# Editing a minibinder against an Arthrobacter MerR family transcriptional regulator

Target, a MerR family transcriptional regulator from unclassified Arthrobacter, possibly a single domain: MRIGELARRAGVSTRALRYYEEQGLLTPARTTAGHRIYTEASLARVQLIQLLFTAGLSSRLLVRLLPAIDAKYLELDLVARLEAERARLAANISELQAAHRRLGVLLDISADPDDRECATTLD

Starting binder: MSEQEERRRLLFIILLSIVEEAFEQRYVEAKEEYERAKAAGGGEEAEEEFRAFARQFKRDFPQAVEILTNALFN

This is the structural model for those sequences.
């Protein structure tokens, strides 16, 4: 398939695909005439790249991670970097959940004077 | 289980955890946005936006798991 069809099927822009190529994350095949051609493996790769970017991984990390996935090989410092990313996400989730609970307490206080008094002592 | 299979499983578990936490973060953020909009008097519009998010989320998460599974085991 050509770049336009890959973009449509993957749900990304052709600019995103060229960026992935530029970063070394996606490597198209070539026809005998030298034209870029993409395969079903290219679509699977783009979907994986999209997923990992959405999860918050940097392009620098993906450059290391994608060859590790292909070779089924895992470096110890790559493991440490992936664990650090997981820890950052977990901390963000905890922060958001704490804020959500705090808002709920404040809203309950507004509806009930006894809850206002209770929340004052909790502070 | 071979050493290569153990490493593949480890990589899958770590990546799945990262993706699950990223999806959970997206859900919590969407829920907070909904609650803020509802508190500001936009309840019907906020509810429709959150419902649209939830429909997309229900499609996206199983697809994400499938993408990882195929990448590591196919």
């Amino acid at each position: 398939m050509r770049i336009g069809e890959l973009a449509r099927r993957a749900g990304v822009s052709t600019r995103a695909l060229r960026y992935y190529e530029e970063q070394g994350l996606l490597t198209p095949a070539r026809t005998t005439a030298g034209h870029r051609i993409y395969t079903e493996a290219s679509l699977a790769r783009v979907q994986l790249i999209q997923l990992l970017f959405t999860a918050g991984l940097s392009s620098r990390l993906l450059v290391r991670l994608l060859p590790a996935i292909d070779a089924k090989y895992l470096e110890l410092d790559l493991v440490a970097r992936l664990e650090a990313e997981r820890a950052r996400l977990a901390a963000n989730i905890s922060e958001l959940q704490a804020a959500h609970r705090r808002l709920g307490v404040l809203l309950d206080i507004s509806a009930d004077p006894d809850d206002r008094e209770c929340a004052t002592t909790l502070d | 289980m071979s050493e290569q299979e153990e490493r593949r499983r480890l990589l899958f578990i770590i990546l799945l955890s990262i993706v699950e936490e990223a999806f959970e973060q997206r859900y919590v953020e969407a829920k907070e946005e909904y609650e803020r909009a509802k508190a500001a008097g936009g309840g019907e519009e906020a509810e429709e936006e959150f419902r649209a998010f939830a429909r997309q989320f229900k499609r996206d998460f199983p697809q994400a798991v499938e993408i990882l599974t195929n990448a590591l085991f196919n």

All structures and binding effects here are computed rather than measured, so they may be mistaken.

## E to G at position 24, I to L at 67, L to E at 72

Is this variant predicted to bind better, worse or equally well? Far worse, with no reliable pose. Originally, E24 on the binder's first helix hydrogen-bonds to target Q97, while second-helix I67 and L72 meet target L48, L51 and I69. Glycine may loosen the helix, and glutamate suits a greasy contact poorly. The starting design remains the current lead.

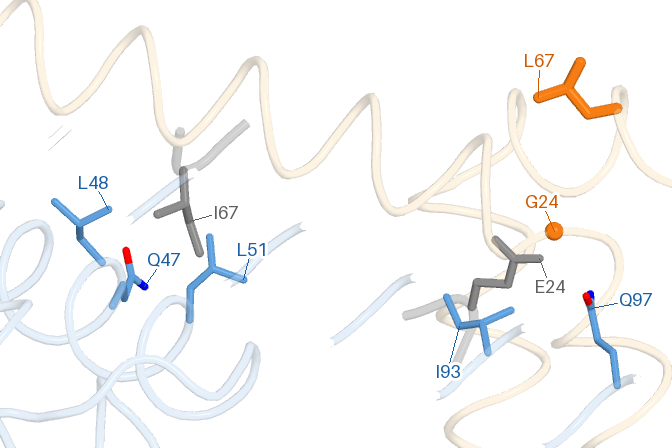
Binder edits at 24 and 67 on the earlier pose, with old side chains gray, new ones orange, and target Q47, L48, L51, I93 and Q97 blue. Each close-up shows one of several predicted models, with close polar atoms joined by dashes; the text goes by what most predictions agree on, which may be fewer bonds.

## R to K at position 8, E to Y at 21, A to D at 22

Are these edits bad news for predicted binding? Yes, and they are dropped. Binder K8 leaves target K72, Y21 adds target R86, and D22 sets a charge against target A55, a plausible cost. The pose shifts, and binder E32 loses its hydrogen bond to the backbone of target H100.

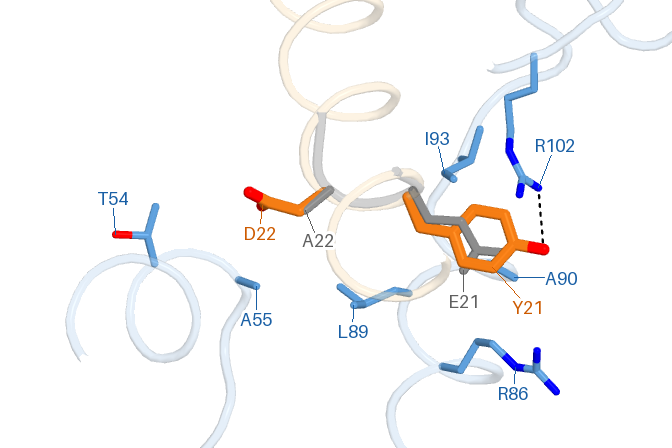
Binder Y21 and D22 near target A55, R86 and L89, with the old binder overlaid.

## L to R at position 11, E to V at 24, E to L at 35

Is this variant a worse predicted binder than the current lead? Yes, far worse, and it cannot be placed with confidence. Binder L11 ordinarily nestles against target L65, I69 and L74, where arginine may fit badly. V24 also cannot hydrogen-bond to target Q97, while binder E35 only grazed target H100.

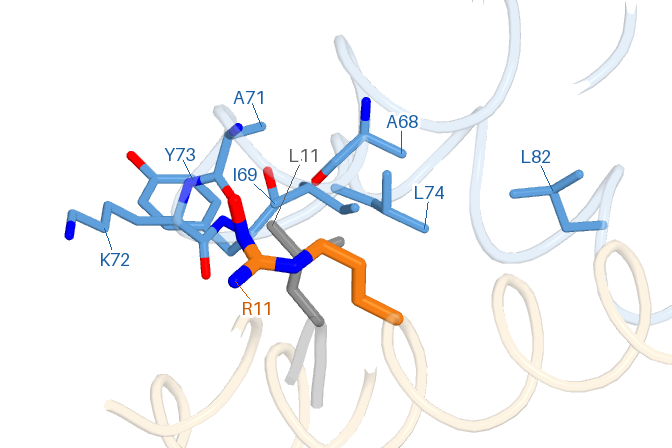
Binder R11 near target I69, K72 and L74.

## E to D at position 35, A to E at 71

Do these edits weaken predicted binding? Yes, greatly, leaving no dependable pose. Binder position 35 is peripheral, so suspicion falls on 71, where a larger, charged side chain replaces the methyl group resting against target L48.

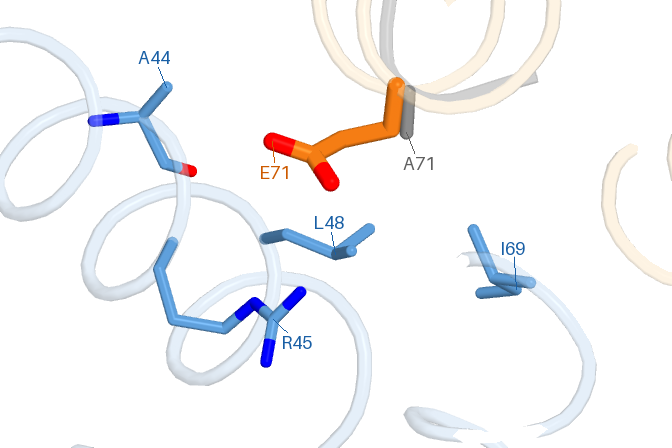
Binder E71 on the earlier pose, near target L48 and I69.

## R to W at position 7, L to Y at 72

How should this variant bind: better, worse or equivalently? Far worse, and its placement is uncertain. Binder R7 only brushed target Y73 and L74, whereas binder L72 lay against target I69. Either aromatic ring may be too bulky.

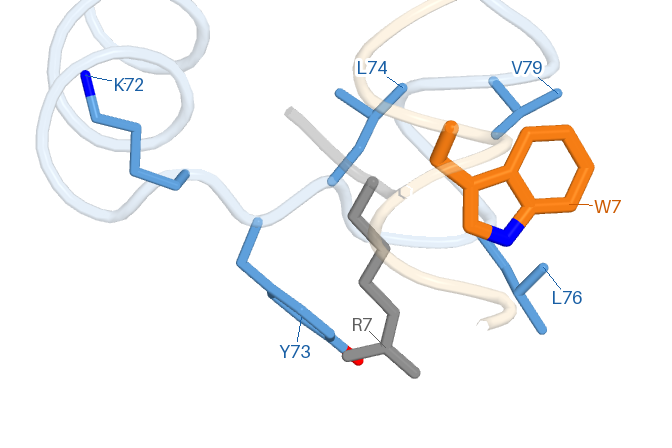
Binder W7 near target K72, Y73 and L74.

## R to Y at position 8, I to V at 18, L to H at 72

Is this combination bad news for modelled binding? Yes, very bad. Binder Y8 removes a like-charge pairing with target K72, but the shorter V18 loses target L82, and H72 gives up target I69, as does binder L11. Thinner hydrophobic packing probably outweighs any charge relief.

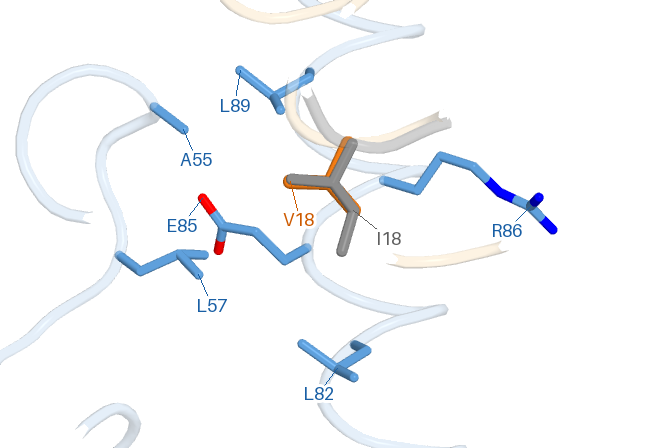
Binder V18 near target L82, R86 and L89.

## I to H at position 14, L to M at 68

Is the binder expected to do worse than the current lead? Yes, much worse, with no trustworthy pose. Binder I14 covered target L82, and binder L68 touched target L51. Polar histidine and flexible methionine may both be poor partners for these leucines.

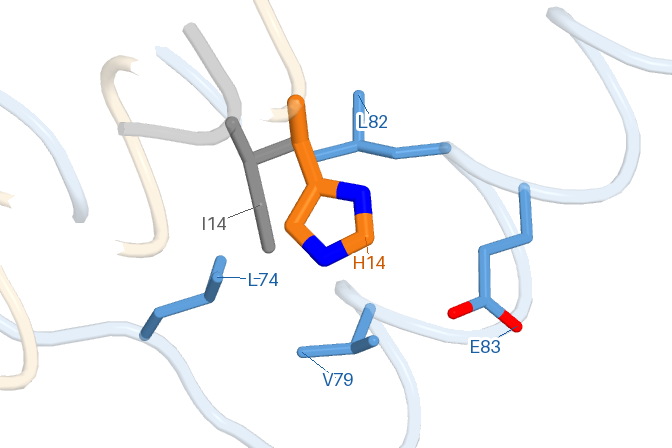
Binder H14 near target L74, V79 and L82.

## I to L at position 18, I to S at 67

Does this pair make a weaker predicted binder? Yes, far weaker. Binder L18 misses target L82 despite matching isoleucine in size, so shape seems to matter. S67 only skims target L48, where isoleucine spanned target Q47, L48 and L51. The pose shifts, and new hydrogen bonds to the backbone of target L74 do not compensate.

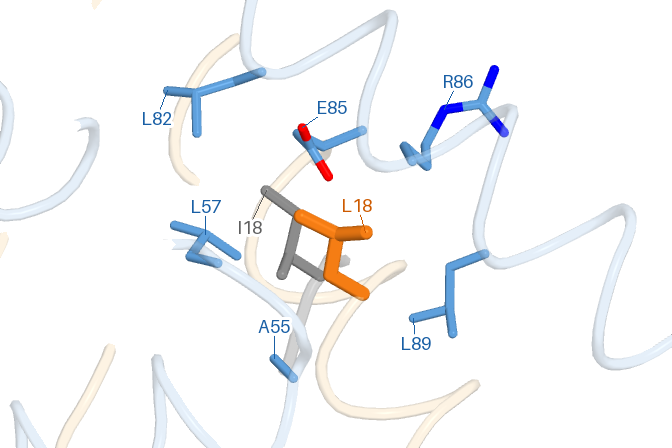
Binder L18 near target L82, R86 and L89.

## R to E at position 8, L to E at 11, E to L at 32

Is the prediction better, worse or equivalent? Equivalent, so the edits are not kept. Binder E8 removes the like charge beside target K72. E11 trades target L65 and I69 for hydrogen bonds to the loop backbone at target Y73 and L74. L32 still touches target H100 but loses its hydrogen bond. Gains and losses may cancel.

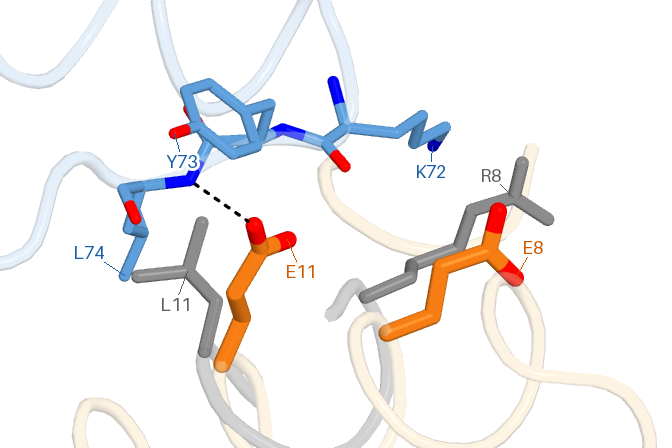
Binder E8 and E11 near target K72, Y73 and L74, with the old binder overlaid.

## L to W at position 11, I to M at 18, A to F at 64

Do these edits spell trouble for predicted binding? Yes, serious trouble, and no convincing pose emerges. Large rings replace binder L11, beside target I69, and binder A64, beside target L51, while position 18 loses its branching. Crowding is plausible even though everything stays hydrophobic.

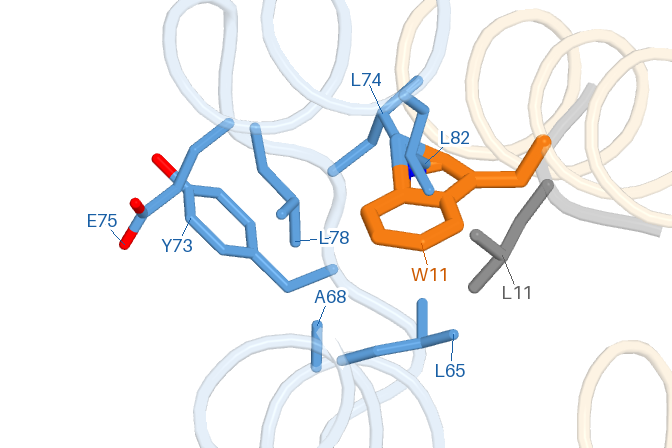
Binder W11 near target L65, L74 and L82.

## L to W at position 11, L to D at 68

Is this a worse modelled binder than the current lead? Yes, by a wide margin, with its position unresolved. Tryptophan may overfill the binder's site beside target L65 and I69, and aspartate puts a charge where leucine met target L51. Either could be responsible.

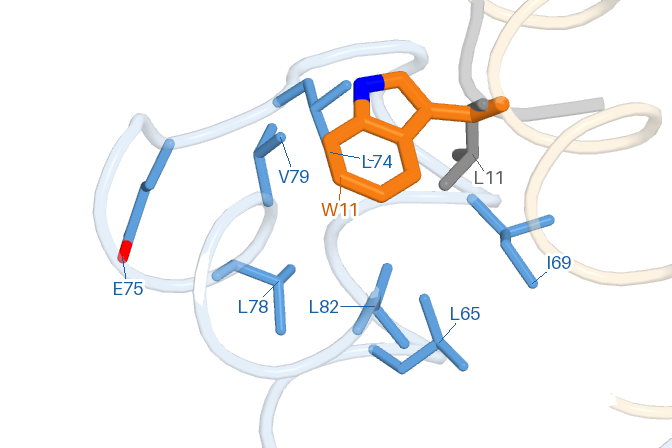
Binder W11 on the earlier pose, near target L65, I69 and L74.

## Q to N at position 63, L to M at 68

Do these edits make binding weaker in the prediction? Yes, much weaker. Binder N63 loses only a glancing touch on target Q47, M68 still meets target L51, and binder K31 gains a salt bridge with target D115. The contacts do not explain so large a drop.

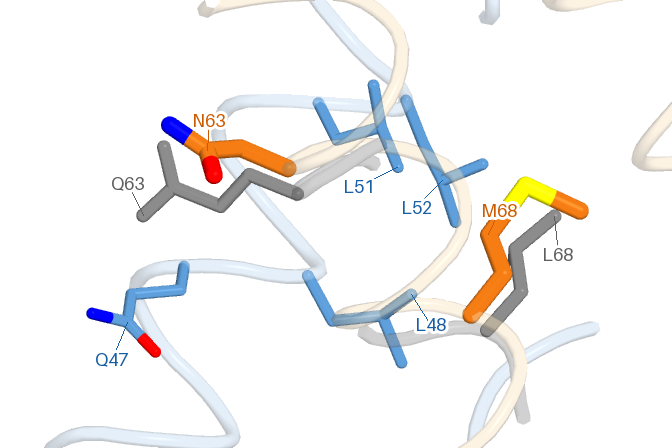
Binder N63 and M68 near target Q47, L48 and L51.

## E to K at position 21, E to I at 32

Should this variant bind better, worse or about the same? Far better, and it becomes the current lead. Binder I32 gives up the backbone hydrogen bond to target H100 but lies against both H100 and L96, plausibly extending the hydrophobic seam. Binder K21 keeps target L89 while releasing A90 and I93. Binder S17 and Q25 gain hydrogen bonds to target R86 and N92 respectively, as the one to target Q97 disappears. Neither edit can take sole credit.

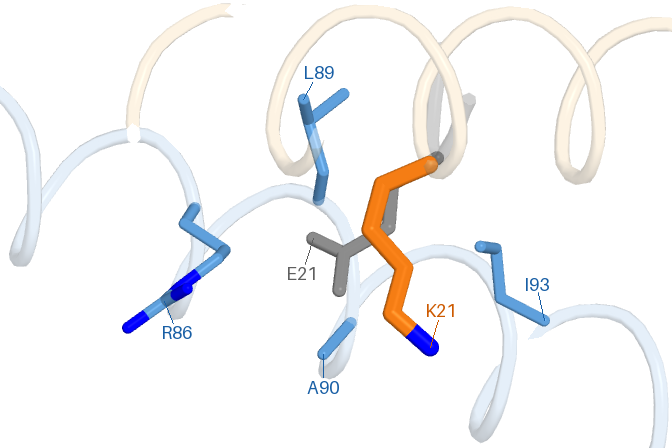
Binder K21 near target R86, L89, A90 and I93.

## I to M at position 14, I to S at 18, Q to M at 25

Is this trio bad news for predicted binding? Yes, very much so. Binder M14 adds target V79, and M25 touches more of the target helix but forfeits the hydrogen bond to N92. Binder S18 hardly reaches the target, where isoleucine pressed against L82 and R86. That gap is a likely cost.

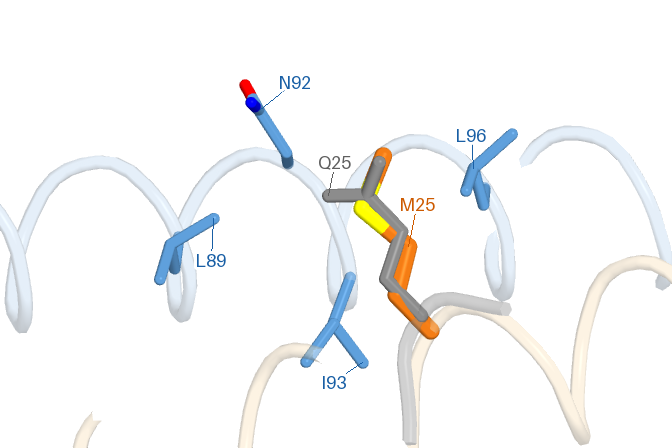
Binder M25 near target N92, I93 and L96.

## R to W at position 36, L to M at 72

Is this variant predicted to bind worse than the current lead? No, about the same, and it is set aside. Binder R36 only grazed target L103, whereas W36 hydrogen-bonds to target H100 and covers L103 and L107. Binder M72 keeps target I69, but binder L68 loses target L51. The extra contacts bring no net gain.

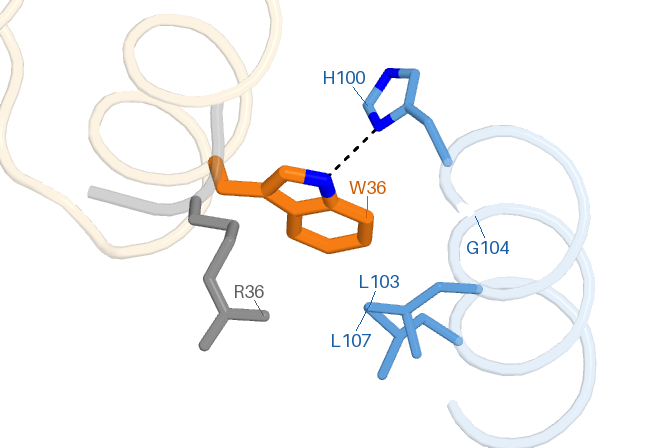
Binder W36 near target H100, L103 and L107.

## L to F at position 11, A to K at 71

Do these edits weaken modelled binding? Yes, sharply. Binder F11 touches more of the target, from L65 to L74, and K71 adds target I69 to L48. However, binder L15 loses target L82, and binder V19 and L68 lose target L51. The larger side chains may pry neighbouring contacts apart.

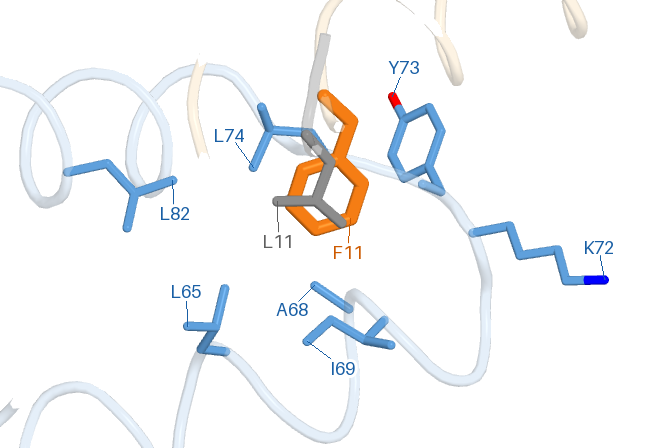
Binder F11 near target L65, I69 and L74.

## R to K at position 8, I to K at 18, A to L at 64

Is the expected binding better, worse or equivalent? Far worse, without a credible pose. Binder R8 has no lasting contact in the current lead. Binder K18, however, brings a positive charge toward target L82 and R86, and L64 may crowd target L51 where alanine fitted.

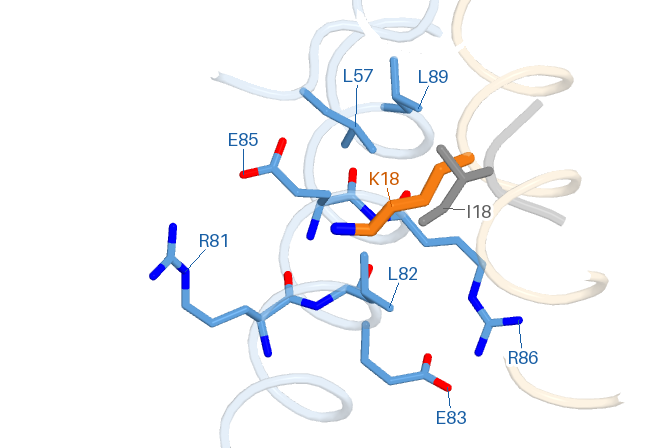
Binder K18 on the earlier pose, near target L82, R86 and L89.

## E to R at position 29, L to Q at 68

Are these edits unwelcome news for predicted binding? Yes, it worsens, and the current lead stands. Binder R29 meets target L96 just as glutamate did, but polar Q68 scarcely touches target L51. Losing the leucine pairing is the likelier cause.

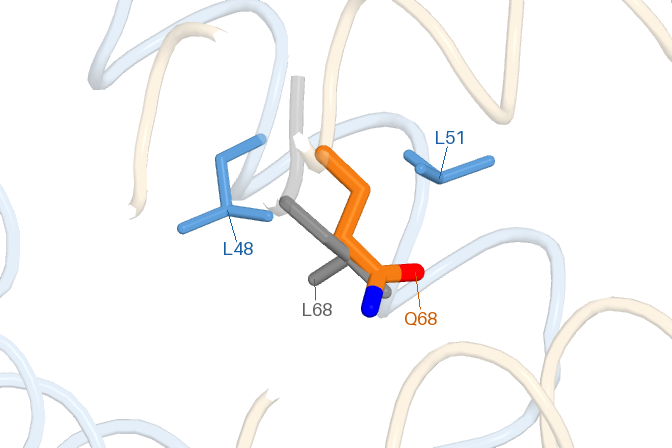
Binder Q68 near target L48 and L51.

## R to N at position 7, V to L at 28, K to L at 31

Is this a worse predicted binder than the current lead? No, it is better, and all three edits are kept. Binder N7 turns a glancing contact into a hydrogen bond to the backbone of target K72, and rests on target L74. Binder L28 meets target L96 where valine met Q97, and L31 reaches target H100, which lysine never steadily did. Binder S17 loses its hydrogen bond to target R86, but the added packing and loop contact may together outweigh that.

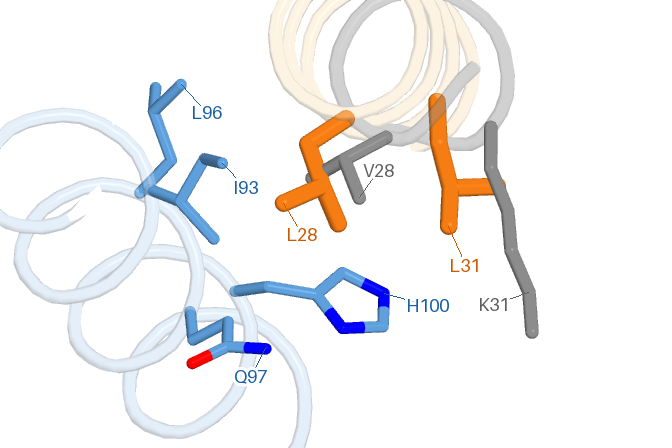
Binder L28 and L31 near target L96, Q97 and H100.

## The final design and what the target wants

The best design overall carries N7, K21, L28, L31 and I32. It is predicted to bind far better than the start, with a confidently modelled interface.

Final binder: MSEQEENRRLLFIILLSIVEKAFEQRYLEALIEYERAKAAGGGEEAEEEFRAFARQFKRDFPQAVEILTNALFN

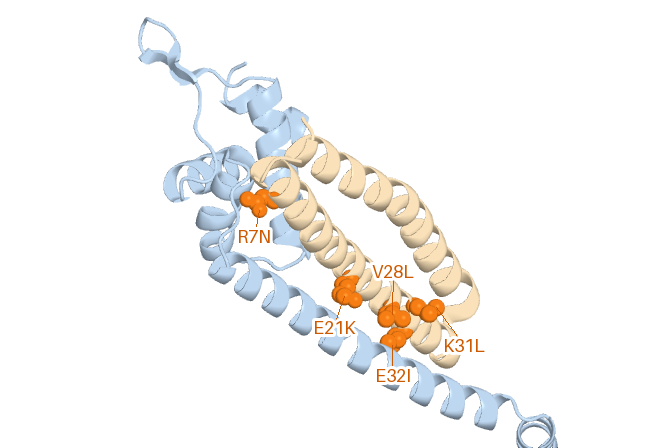
The final complex, with the target pale blue, the binder pale orange and the changed side chains as orange spheres.

Because edits always come in groups, each preference is an inference. On the binder's first helix, the predictions favor L11, I14, L15 and I18 against target L65, I69, L74 and L82. Every variant replacing I18 is predicted to be far worse. Position 11 tolerates glutamate that hydrogen-bonds to the target loop, in one combination, but variants with arginine or aromatic rings there fare badly.

Further along, the predictions favor aliphatic side chains at binder 28, 31 and 32 against target L96 and H100. K21 accompanies this gain, as do hydrogen bonds from binder N7 to the target loop and from binder Q25 to target N92.

On the binder's second helix, they favor small alanines at 64 and 71, with I67 and L68, around target L48 and L51. Binder 72 suits leucine or methionine against target I69. The changes to avoid are bulk at those alanines, charged or polar replacements on this patch, and even methionine at 68. Extra contacts alone do not ensure stronger predicted binding, especially when existing hydrophobic packing is lost.